# Fitting an antibody Fv to a Terriglobia alpha/beta enzyme

The target is a hydrolase or acyltransferase of the alpha/beta superfamily from Terriglobia.

Target sequence, possibly a single domain: MIETLNGVQLYFEIHGTGDPLVLLHGFGGCSQDWAPLTADWAAHFQLIIPDMRGHGRSDILSQPFRHTDAAADISALLDRVGAGAFKGLGVSGGGNVLLHLATRQPERVKAMVLVSATSYFPAQARPIMRRYPESLSDQ

Starting Fv, with heavy (HC) and light (LC) chains each numbered sequentially: VH: QVQLQQSGAELVRPGASVTLSCKASGYTYNAYNIHWVKQTPVHGLEWIGTISPASGNAAYNQKFKGKAILTAGKSSSTAYMELRSLTSEDSAVYYCTGKEDSIYYWGQGTLVTVSA VL: DVVMTQTPLSLPVSLGDQASISCRSSQSQPPGNTYNAVHWYLQKPGQSPNLLIYKTSNRASGVPDRFSGSGSGTDFTLKISRVEAEDLGVYFCSQKFLNQLTFGGGTKLEIK

The two are predicted to dock like this:
Amino acid sequence: MIETLNGVQLYFEIHGTGDPLVLLHGFGGCSQDWAPLTADWAAHFQLIIPDMRGHGRSDILSQPFRHTDAAADISALLDRVGAGAFKGLGVSGGGNVLLHLATRQPERVKAMVLVSATSYFPAQARPIMRRYPESLSDQ
Amino acid sequence: QVQLQQSGAELVRPGASVTLSCKASGYTYNAYNIHWVKQTPVHGLEWIGTISPASGNAAYNQKFKGKAILTAGKSSSTAYMELRSLTSEDSAVYYCTGKEDSIYYWGQGTLVTVSA
Amino acid sequence: DVVMTQTPLSLPVSLGDQASISCRSSQSQPPGNTYNAVHWYLQKPGQSPNLLIYKTSNRASGVPDRFSGSGSGTDFTLKISRVEAEDLGVYFCSQKFLNQLTFGGGTKLEIK
């Protein structure tokens, strides 16, 4: 699907009918990076899988990428898909976008898993890294 | 237990405006969307729009754009719908409904009667 | 712009009969997406809609197992295996597409 959000056309996919789980790819990636997980996880969650601004099938950026702009896009996407509270999983730069959203709208974030997968990022980014995604079925 | 408590019945004149309220309680997570629905015998149940208290953003059924204005107070856990320029066609029962854990909870409804 | 077409509009039955109510959504499954969810409600006079079935086939708490929901794609069905007097009223199907709700026109389940 493609929707115009905050003046930017964003591509996203929705799979499953469970509780909302937002999957944010790392910078340089796209929504297809989640394809190996989609079938299994859609049995338990409603997966919301965007291409962030400037990535994949979403619009090309006219200005430098800002985490706050991307977080505003995710907020608008959540409103558009009718999700209230959600669980989030973000890889690397996608994790930073989730953190920005959580500081602005803490009531929306039920749970959050942040994965830093590479040495591609500066050492300062590693403390937020998790090697294994936690189960988002926190029972 | 999630509960949605709506404001009382309204008897109003054509051309006036009215504001209905929907107070939410019992949500486990305080980020929930509130949908407003109109019910008449002629049209059945019609979605009016949705408000997100977390973002402050509303989305509307095109049929009700300009008729309804949706707002919310985060701290009061209350959603509001203003109906403008009332006519007899606005006479209806109005519901709010919200979701948690795939379960939709409904308010008790507010009867609005537009009469000269 | 989703339309839910619900049939029949009126369903006269005898107590103990099986009843079947259909909903058809105008919204086909969007490309790259694999979800469908229809909710079923019973509304009795003077009451708000009461949830019976959520996400096509899940019974809400306290709903007897004589109620079952099924369907996929655009076609959805609610079945009542043995109608009881407490089951009488108006049934509505509903679909959420993105942040938009859409309702079927209703089916009045009534005694012959």
């Amino acid at each position: 699907m493609i929707e115009t959000l905050n003046g930017v056309q964003l591509y996203f996919e929705i799979h499953g009918t469970g509780d909302p789980l937002v999957l944010l790819h790392g910078f340089g990636g796209c929504s297809q990076d989640w394809a190996p997980l989609t079938a299994d996880w859609a049995a338990h969650f409603q997966l919301i899988i965007p291409d962030m601004r400037g990535h994949g099938r979403s619009d090309i950026l006219s200005q430098p990428f800002r985490h706050t702009d991307a977080a505003a896009d995710i907020s608008a996407l959540l409103d558009r898909v009718g999700a209230g509270a959600f669980k989030g999983l973000g890889v690397s730069g996608g994790g930073n976008v989730l953190l920005h959203l959580a500081t602005r709208q803490p009531e929306r974030v039920k749970a959050m898993v942040l994965v830093s997968a590479t040495s591609y990022f500066p050492a300062q980014a590693r403390p937020i890294m998790r090697r294994y995604p936690e189960s988002l079925s926190d029972q | 237990q999630v509960q949605l408590q709506q404001s009382g019945a309204e008897l109003v004149r054509p051309g006036a405006s009215v504001t209905l309220s929907c107070k939410a309680s019992g949500y486990t997570y305080n980020a929930y969307n509130i949908h407003w629905v109109k019910q008449t015998p002629v049209h059945g149940l019609e979605w009016i729009g949705t408000i997100s208290p977390a973002s402050g953003n509303a989305a509307y059924n095109q049929k009700f754009k300009g008729k309804a204005i949706l707002t919310a107070g985060k701290s009061s856990s209350t959603a509001y719908m203003e109906l403008r320029s009332l006519t007899s066609e606005d006479s209806a029962v109005y519901y709010c409904t919200g979701k948690e854990d795939s379960i939709y909870y409904w308010g008790q409804g507010t009867l609005v009667t537009v009469s000269a | 712009d989703v339309v839910m077409t619900q049939t029949p509009l009126s369903l006269p039955v005898s107590l103990g009969d099986q009843a079947s109510i259909s909903c058809r959504s105008s919204q086909s499954q969007p490309p790259g997406n694999t979800y469908n969810a229809v909710h079923w409600y019973l509304q009795k006079p003077g009451q708000s809609p009461n949830l019976l079935i959520y996400k096509t086939s899940n019974r809400a708490s306290g709903v007897p197992d004589r109620f079952s929901g099924s369907g996929s794609g655009t076609d959805f069905t609610l079945k009542i295996s043995r109608v009881e007097a407490e089951d009488l009223g108006v049934y509505f199907c509903s679909q959420k597409f993105l942040n938009q709700l859409t309702f079927g026109g209703g089916t009045k389940l009534e005694i012959k």

All structures and mutation effects here come from computation rather than experiment.

## CDR-L3 and target Arg80

LC Asn99→Thr is predicted to destabilize the complex. Asparagine hydrogen-bonds to the backbone of target Asp79 and to both backbone and side chain of target Arg80. Threonine merely rests against Arg80, and LC Leu98 loses its packing there. The shorter, branched side chain apparently cannot replace the amide, so the starting design remains the incumbent.

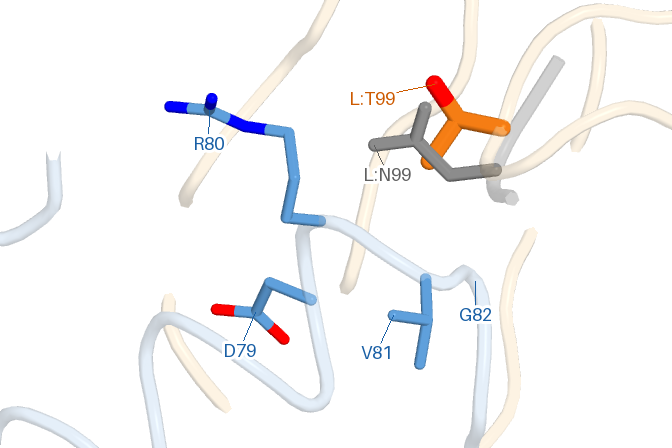
LC Asn99→Thr, with the old side chain gray, the new one orange, and target Asp79, Arg80, Val81 and Gly82 blue. Dashes in these pictures mark polar contacts in a single prediction; only those that persist from model to model count as bonds in the text.

Predicted binding strength for the LC Gln100→Thr variant is higher than for the incumbent, which it replaces. Either residue only grazes target Arg80, and LC Tyr35 loses its packing against target Met1. These contacts do not explain the gain.

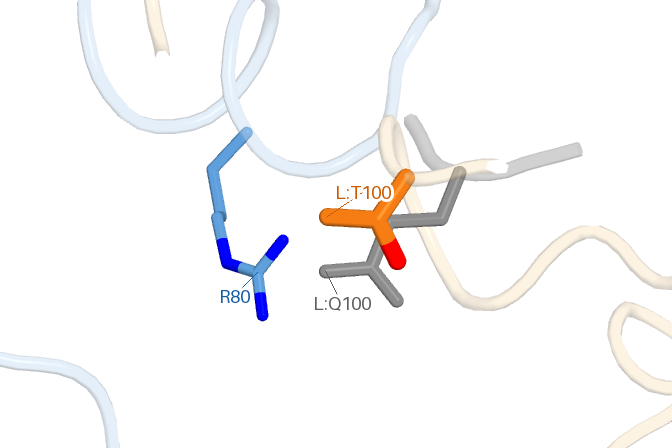
LC Gln100→Thr beside target Arg80.

## CDR-H2 and CDR-L3 around target Asp79

For HC Ser52→Phe, the computed consequence for complex formation is a gain, and the mutation is kept. Serine's hydrogen bond to target Asp79 gives way to a ring lying against that residue. The broader contact may be worth more than a polar bond that competes with water.

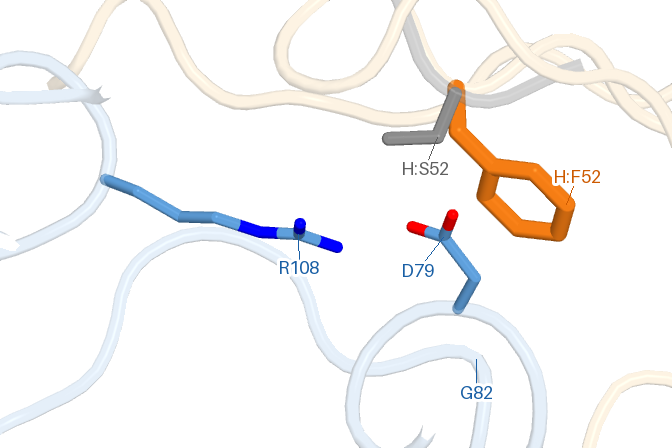
HC Ser52→Phe with target Asp79, Gly82 and Arg108.

Swapping in HC Ala54→Val/LC Thr100→Pro is expected to make the Fv a much weaker binder, and both are dropped. The alanine fits against target Glu107 and Arg108, while the threonine skims target Arg80. The variant cannot be placed reliably. Valine might crowd CDR-H2 or proline might distort CDR-L3, but their effects cannot be separated.

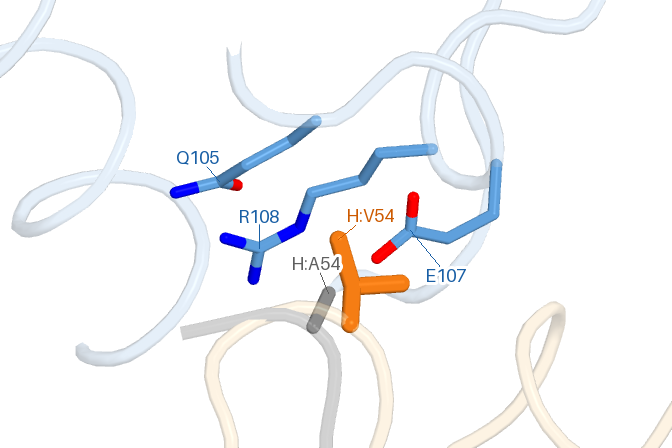
HC Ala54→Val overlaid on the incumbent's pose, near target Gln105, Glu107 and Arg108.

LC Asn99→Pro is a large predicted regression from the incumbent and is discarded. No dependable bound structure emerges. Proline has neither a side-chain amide nor a backbone NH, so it probably cannot sustain asparagine's bonds to target Asp79 and Arg80, which threonine also lost.

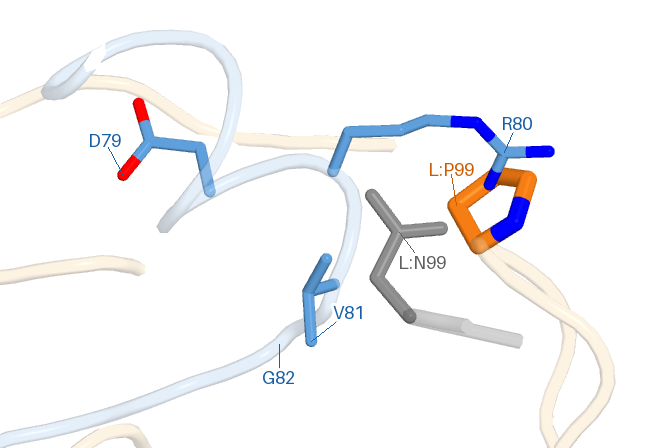
LC Asn99→Pro overlaid on the incumbent's pose, near target Asp79 through Gly82.

HC Ser55→Lys strongly destabilizes the modelled complex, so serine stays. Its hydrogen bond to target Asp79 becomes a salt bridge, but HC Asn33 loses its bond to the target's Ala83 backbone, and HC Ala54 its packing against target Arg108. Accommodating the long side chain seems to cost more than the charge pairing returns.

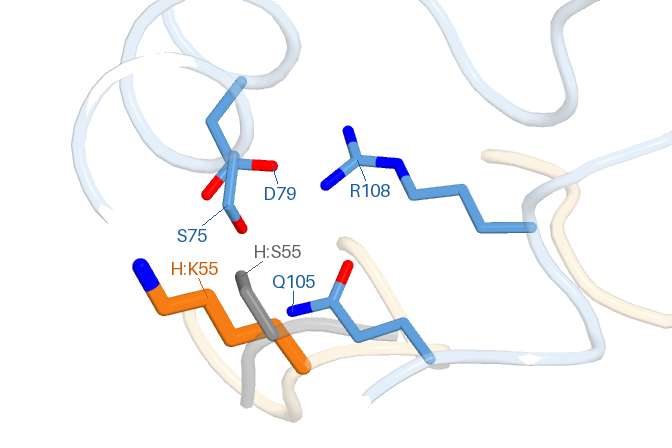
HC Ser55→Lys with target Ser75, Asp79, Gln105 and Arg108.

## CDR-H1, CDR-H2 and CDR-L1

Computed binding strength for HC Asn33→Arg/LC Thr34→Val is lower than for the incumbent, which stands. The asparagine bonds to the target backbone at Gly82 and Ala83. Arginine keeps the Ala83 bond, leans on Gly82 and forms a salt bridge with target Asp79, but brings its positive charge near target Arg108.

HC Phe52 gains packing, while HC Tyr29 and HC Ala31 lose some. LC position 34 stays in glancing contact around target Gly16. Repulsion and crowding by the arginine are plausible causes, though valine may contribute.

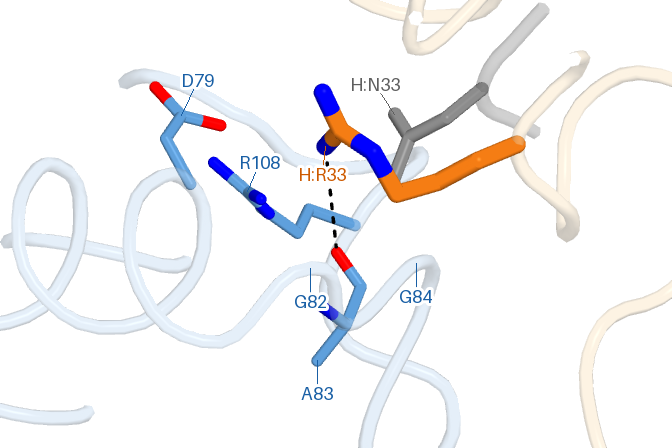
HC Asn33→Arg with target Asp79, Gly82, Ala83 and Arg108.

HC Ser55→Asn/LC Asn33→Phe brings a large predicted loss in complex formation, and neither is kept. HC Asn55 retains the hydrogen bond to target Asp79 and also reaches target Ser75. LC Phe33 trades a bond to the backbone of target Ile14 for nonpolar contact. LC Pro31 and LC Phe97 engage target Met1, while HC Ala31 loses its packing against target Glu107. The contacts look richer overall and do not explain so large a drop.

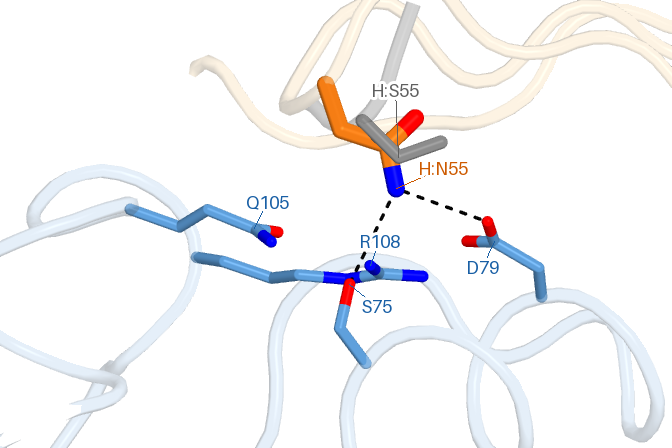
HC Ser55→Asn with target Ser75, Asp79, Gln105 and Arg108.

Swapping in HC Ala54→Asp/LC Pro30→Leu is predicted to give a stronger binder, and both join the incumbent. Alanine lay against target Glu107 and Arg108, whereas aspartate keeps only Arg108. Their opposite charges may help, although no salt bridge appears. LC position 30 gives up a faint contact with target Met1.

Elsewhere, HC Asn30 gains a hydrogen bond to target Glu107 as HC Ala31 loses its packing there. The bonds from HC Asn33 to target Gly82 and from HC Asn57 to target Asp79 also disappear. Neither mutation can take sole credit for the net gain.

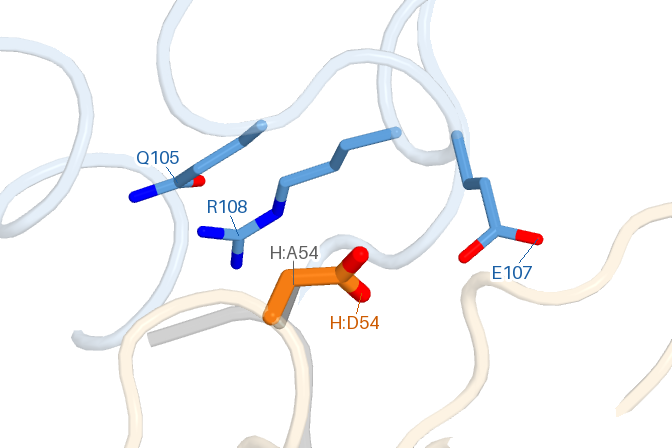
HC Ala54→Asp with target Gln105, Glu107 and Arg108.

HC Tyr29→Arg/HC Pro53→Arg is a steep computed regression, leaving the incumbent in place. Tyrosine lies against target Ala85 and Lys110, while proline has no lasting target contact. The variant finds no trustworthy pose. Losing the ring, adding positive charge near Lys110 and loosening CDR-H2 could each play a part.

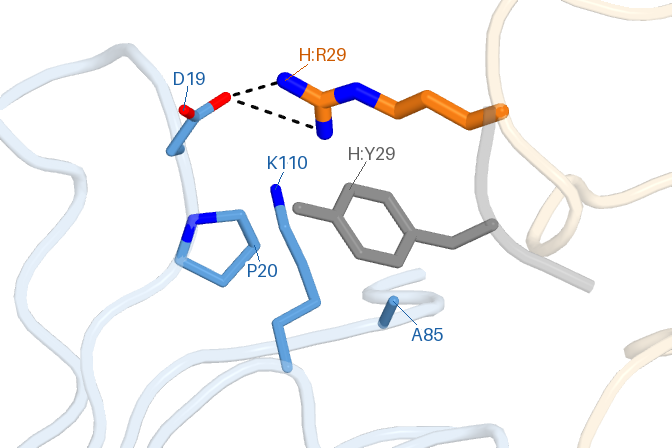
HC Tyr29→Arg with target Asp19, Pro20, Ala85 and Lys110.

HC Phe52→Gln/LC Tyr35→Ser is predicted to destabilize the complex severely and is rejected. The phenylalanine covered target Asp79, and the tyrosine brushed target Gly16 and Thr17, but neither replacement holds a steady contact. The Fv shifts, and CDR-H1 loses interactions with target Ala83, Ala85 and Glu107. This fits a steadying role for HC Phe52, although both rings leave together.

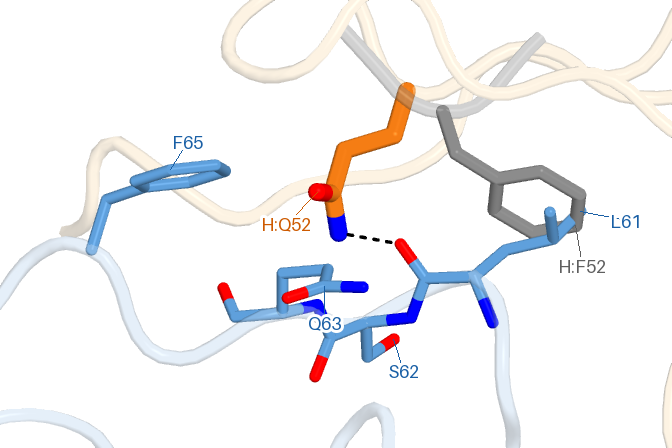
HC Phe52→Gln, with the incumbent overlaid on the variant's pose, near target Leu61, Ser62, Gln63 and Phe65.

## CDR-H1 and the surrounding loops

Binding strength for HC Asn33→Ser/LC Thr100→Phe is expected to be far lower than for the incumbent, so both are dropped. Asparagine bonded to the target's Ala83 backbone, and threonine lightly touched target Arg80. The variant's placement is too uncertain to assign contacts. Serine may be too short to reach, or phenylalanine too bulky for CDR-L3.

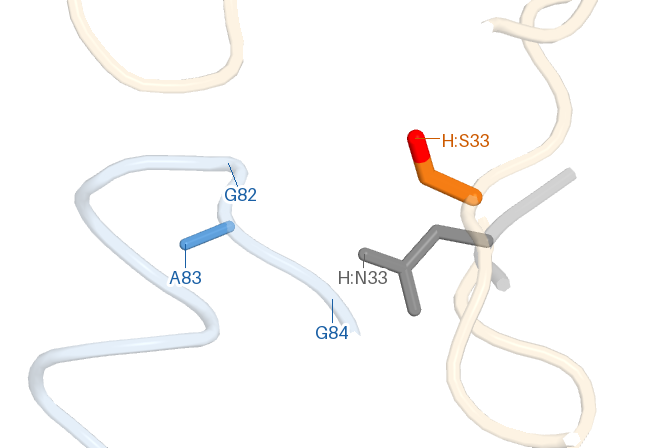
HC Asn33→Ser with target Gly82, Ala83 and Gly84.

For HC Ser102→Asn/LC Asn33→His, the modelled consequence is a large loss in complex formation, and the incumbent stays. Neither residue at HC position 102, in CDR-H3, steadily contacts the target. LC His33 settles against target Met1, where asparagine had only skimmed target Ile14.

HC Asn57 regains its bond to target Asp79, and LC Lys96 gains packing against target Gly82. However, target Ala85 loses both the packing of HC Tyr29 and its backbone bond to HC Ala31. Loosening that patch may explain the result, though which mutation causes it is unclear.

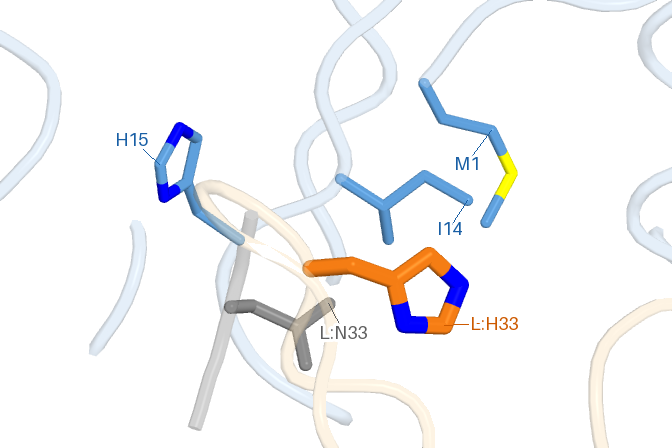
LC Asn33→His with target Met1, Ile14 and His15.

Swapping in HC Tyr29→Arg alone is predicted to leave a much weaker binder, so tyrosine stays. Again there is no reliable pose, showing that this mutation suffices without HC Pro53→Arg. An aromatic ring can cover target Ala85 and the hydrocarbon stem of target Lys110, whereas arginine probably repels the lysine.

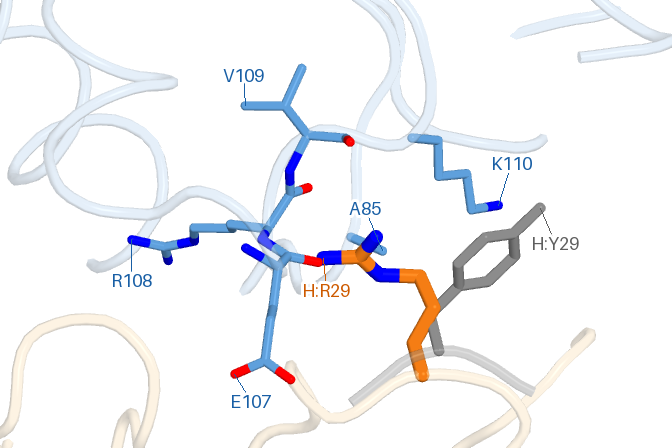
HC Tyr29→Arg overlaid on the incumbent's pose, near target Ala85, Glu107, Arg108 and Lys110.

## The whole interface

The best design carries HC Ser52→Phe/HC Ala54→Asp/LC Pro30→Leu/LC Gln100→Thr. It is predicted to bind far better than the start, with a confidently modelled interface.

Final sequence: VH: QVQLQQSGAELVRPGASVTLSCKASGYTYNAYNIHWVKQTPVHGLEWIGTIFPDSGNAAYNQKFKGKAILTAGKSSSTAYMELRSLTSEDSAVYYCTGKEDSIYYWGQGTLVTVSA VL: DVVMTQTPLSLPVSLGDQASISCRSSQSQLPGNTYNAVHWYLQKPGQSPNLLIYKTSNRASGVPDRFSGSGSGTDFTLKISRVEAEDLGVYFCSQKFLNTLTFGGGTKLEIK

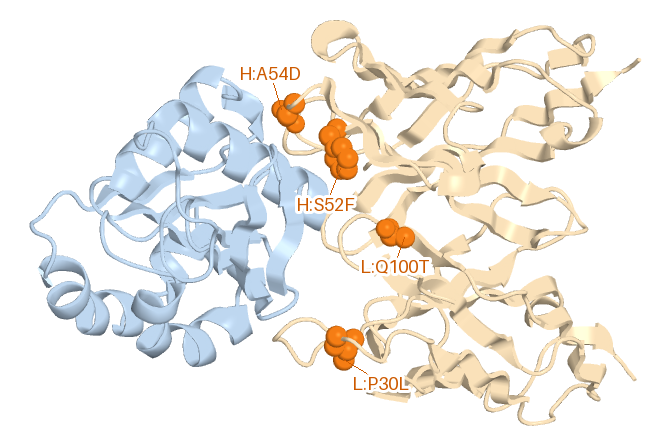
The final complex, with the target pale blue, the binder pale orange and the changed side chains as orange spheres.

Along the target's Asp79 to Ala83 stretch, the predictions favor an aromatic ring at HC 52 among compact hydrogen-bonding residues: serine at HC 55 and asparagines at HC 33 and LC 99. At target Ala85 and Lys110, they favor the ring of HC Tyr29, alongside the backbone bond from HC Ala31. Target Glu107 pairs with HC Asn30 and HC Lys74. Threonine is preferred at LC 100, as is aspartate at HC 54 beside target Arg108, at least when accompanied by LC Leu30.

The predictions disfavor long, positive side chains at HC 29, HC 55 and possibly HC 33, as well as proline at LC 99. A new contact, even a salt bridge to target Asp79, appears to be a poor trade when it loosens CDR-H1's hold on target Ala83 or Ala85.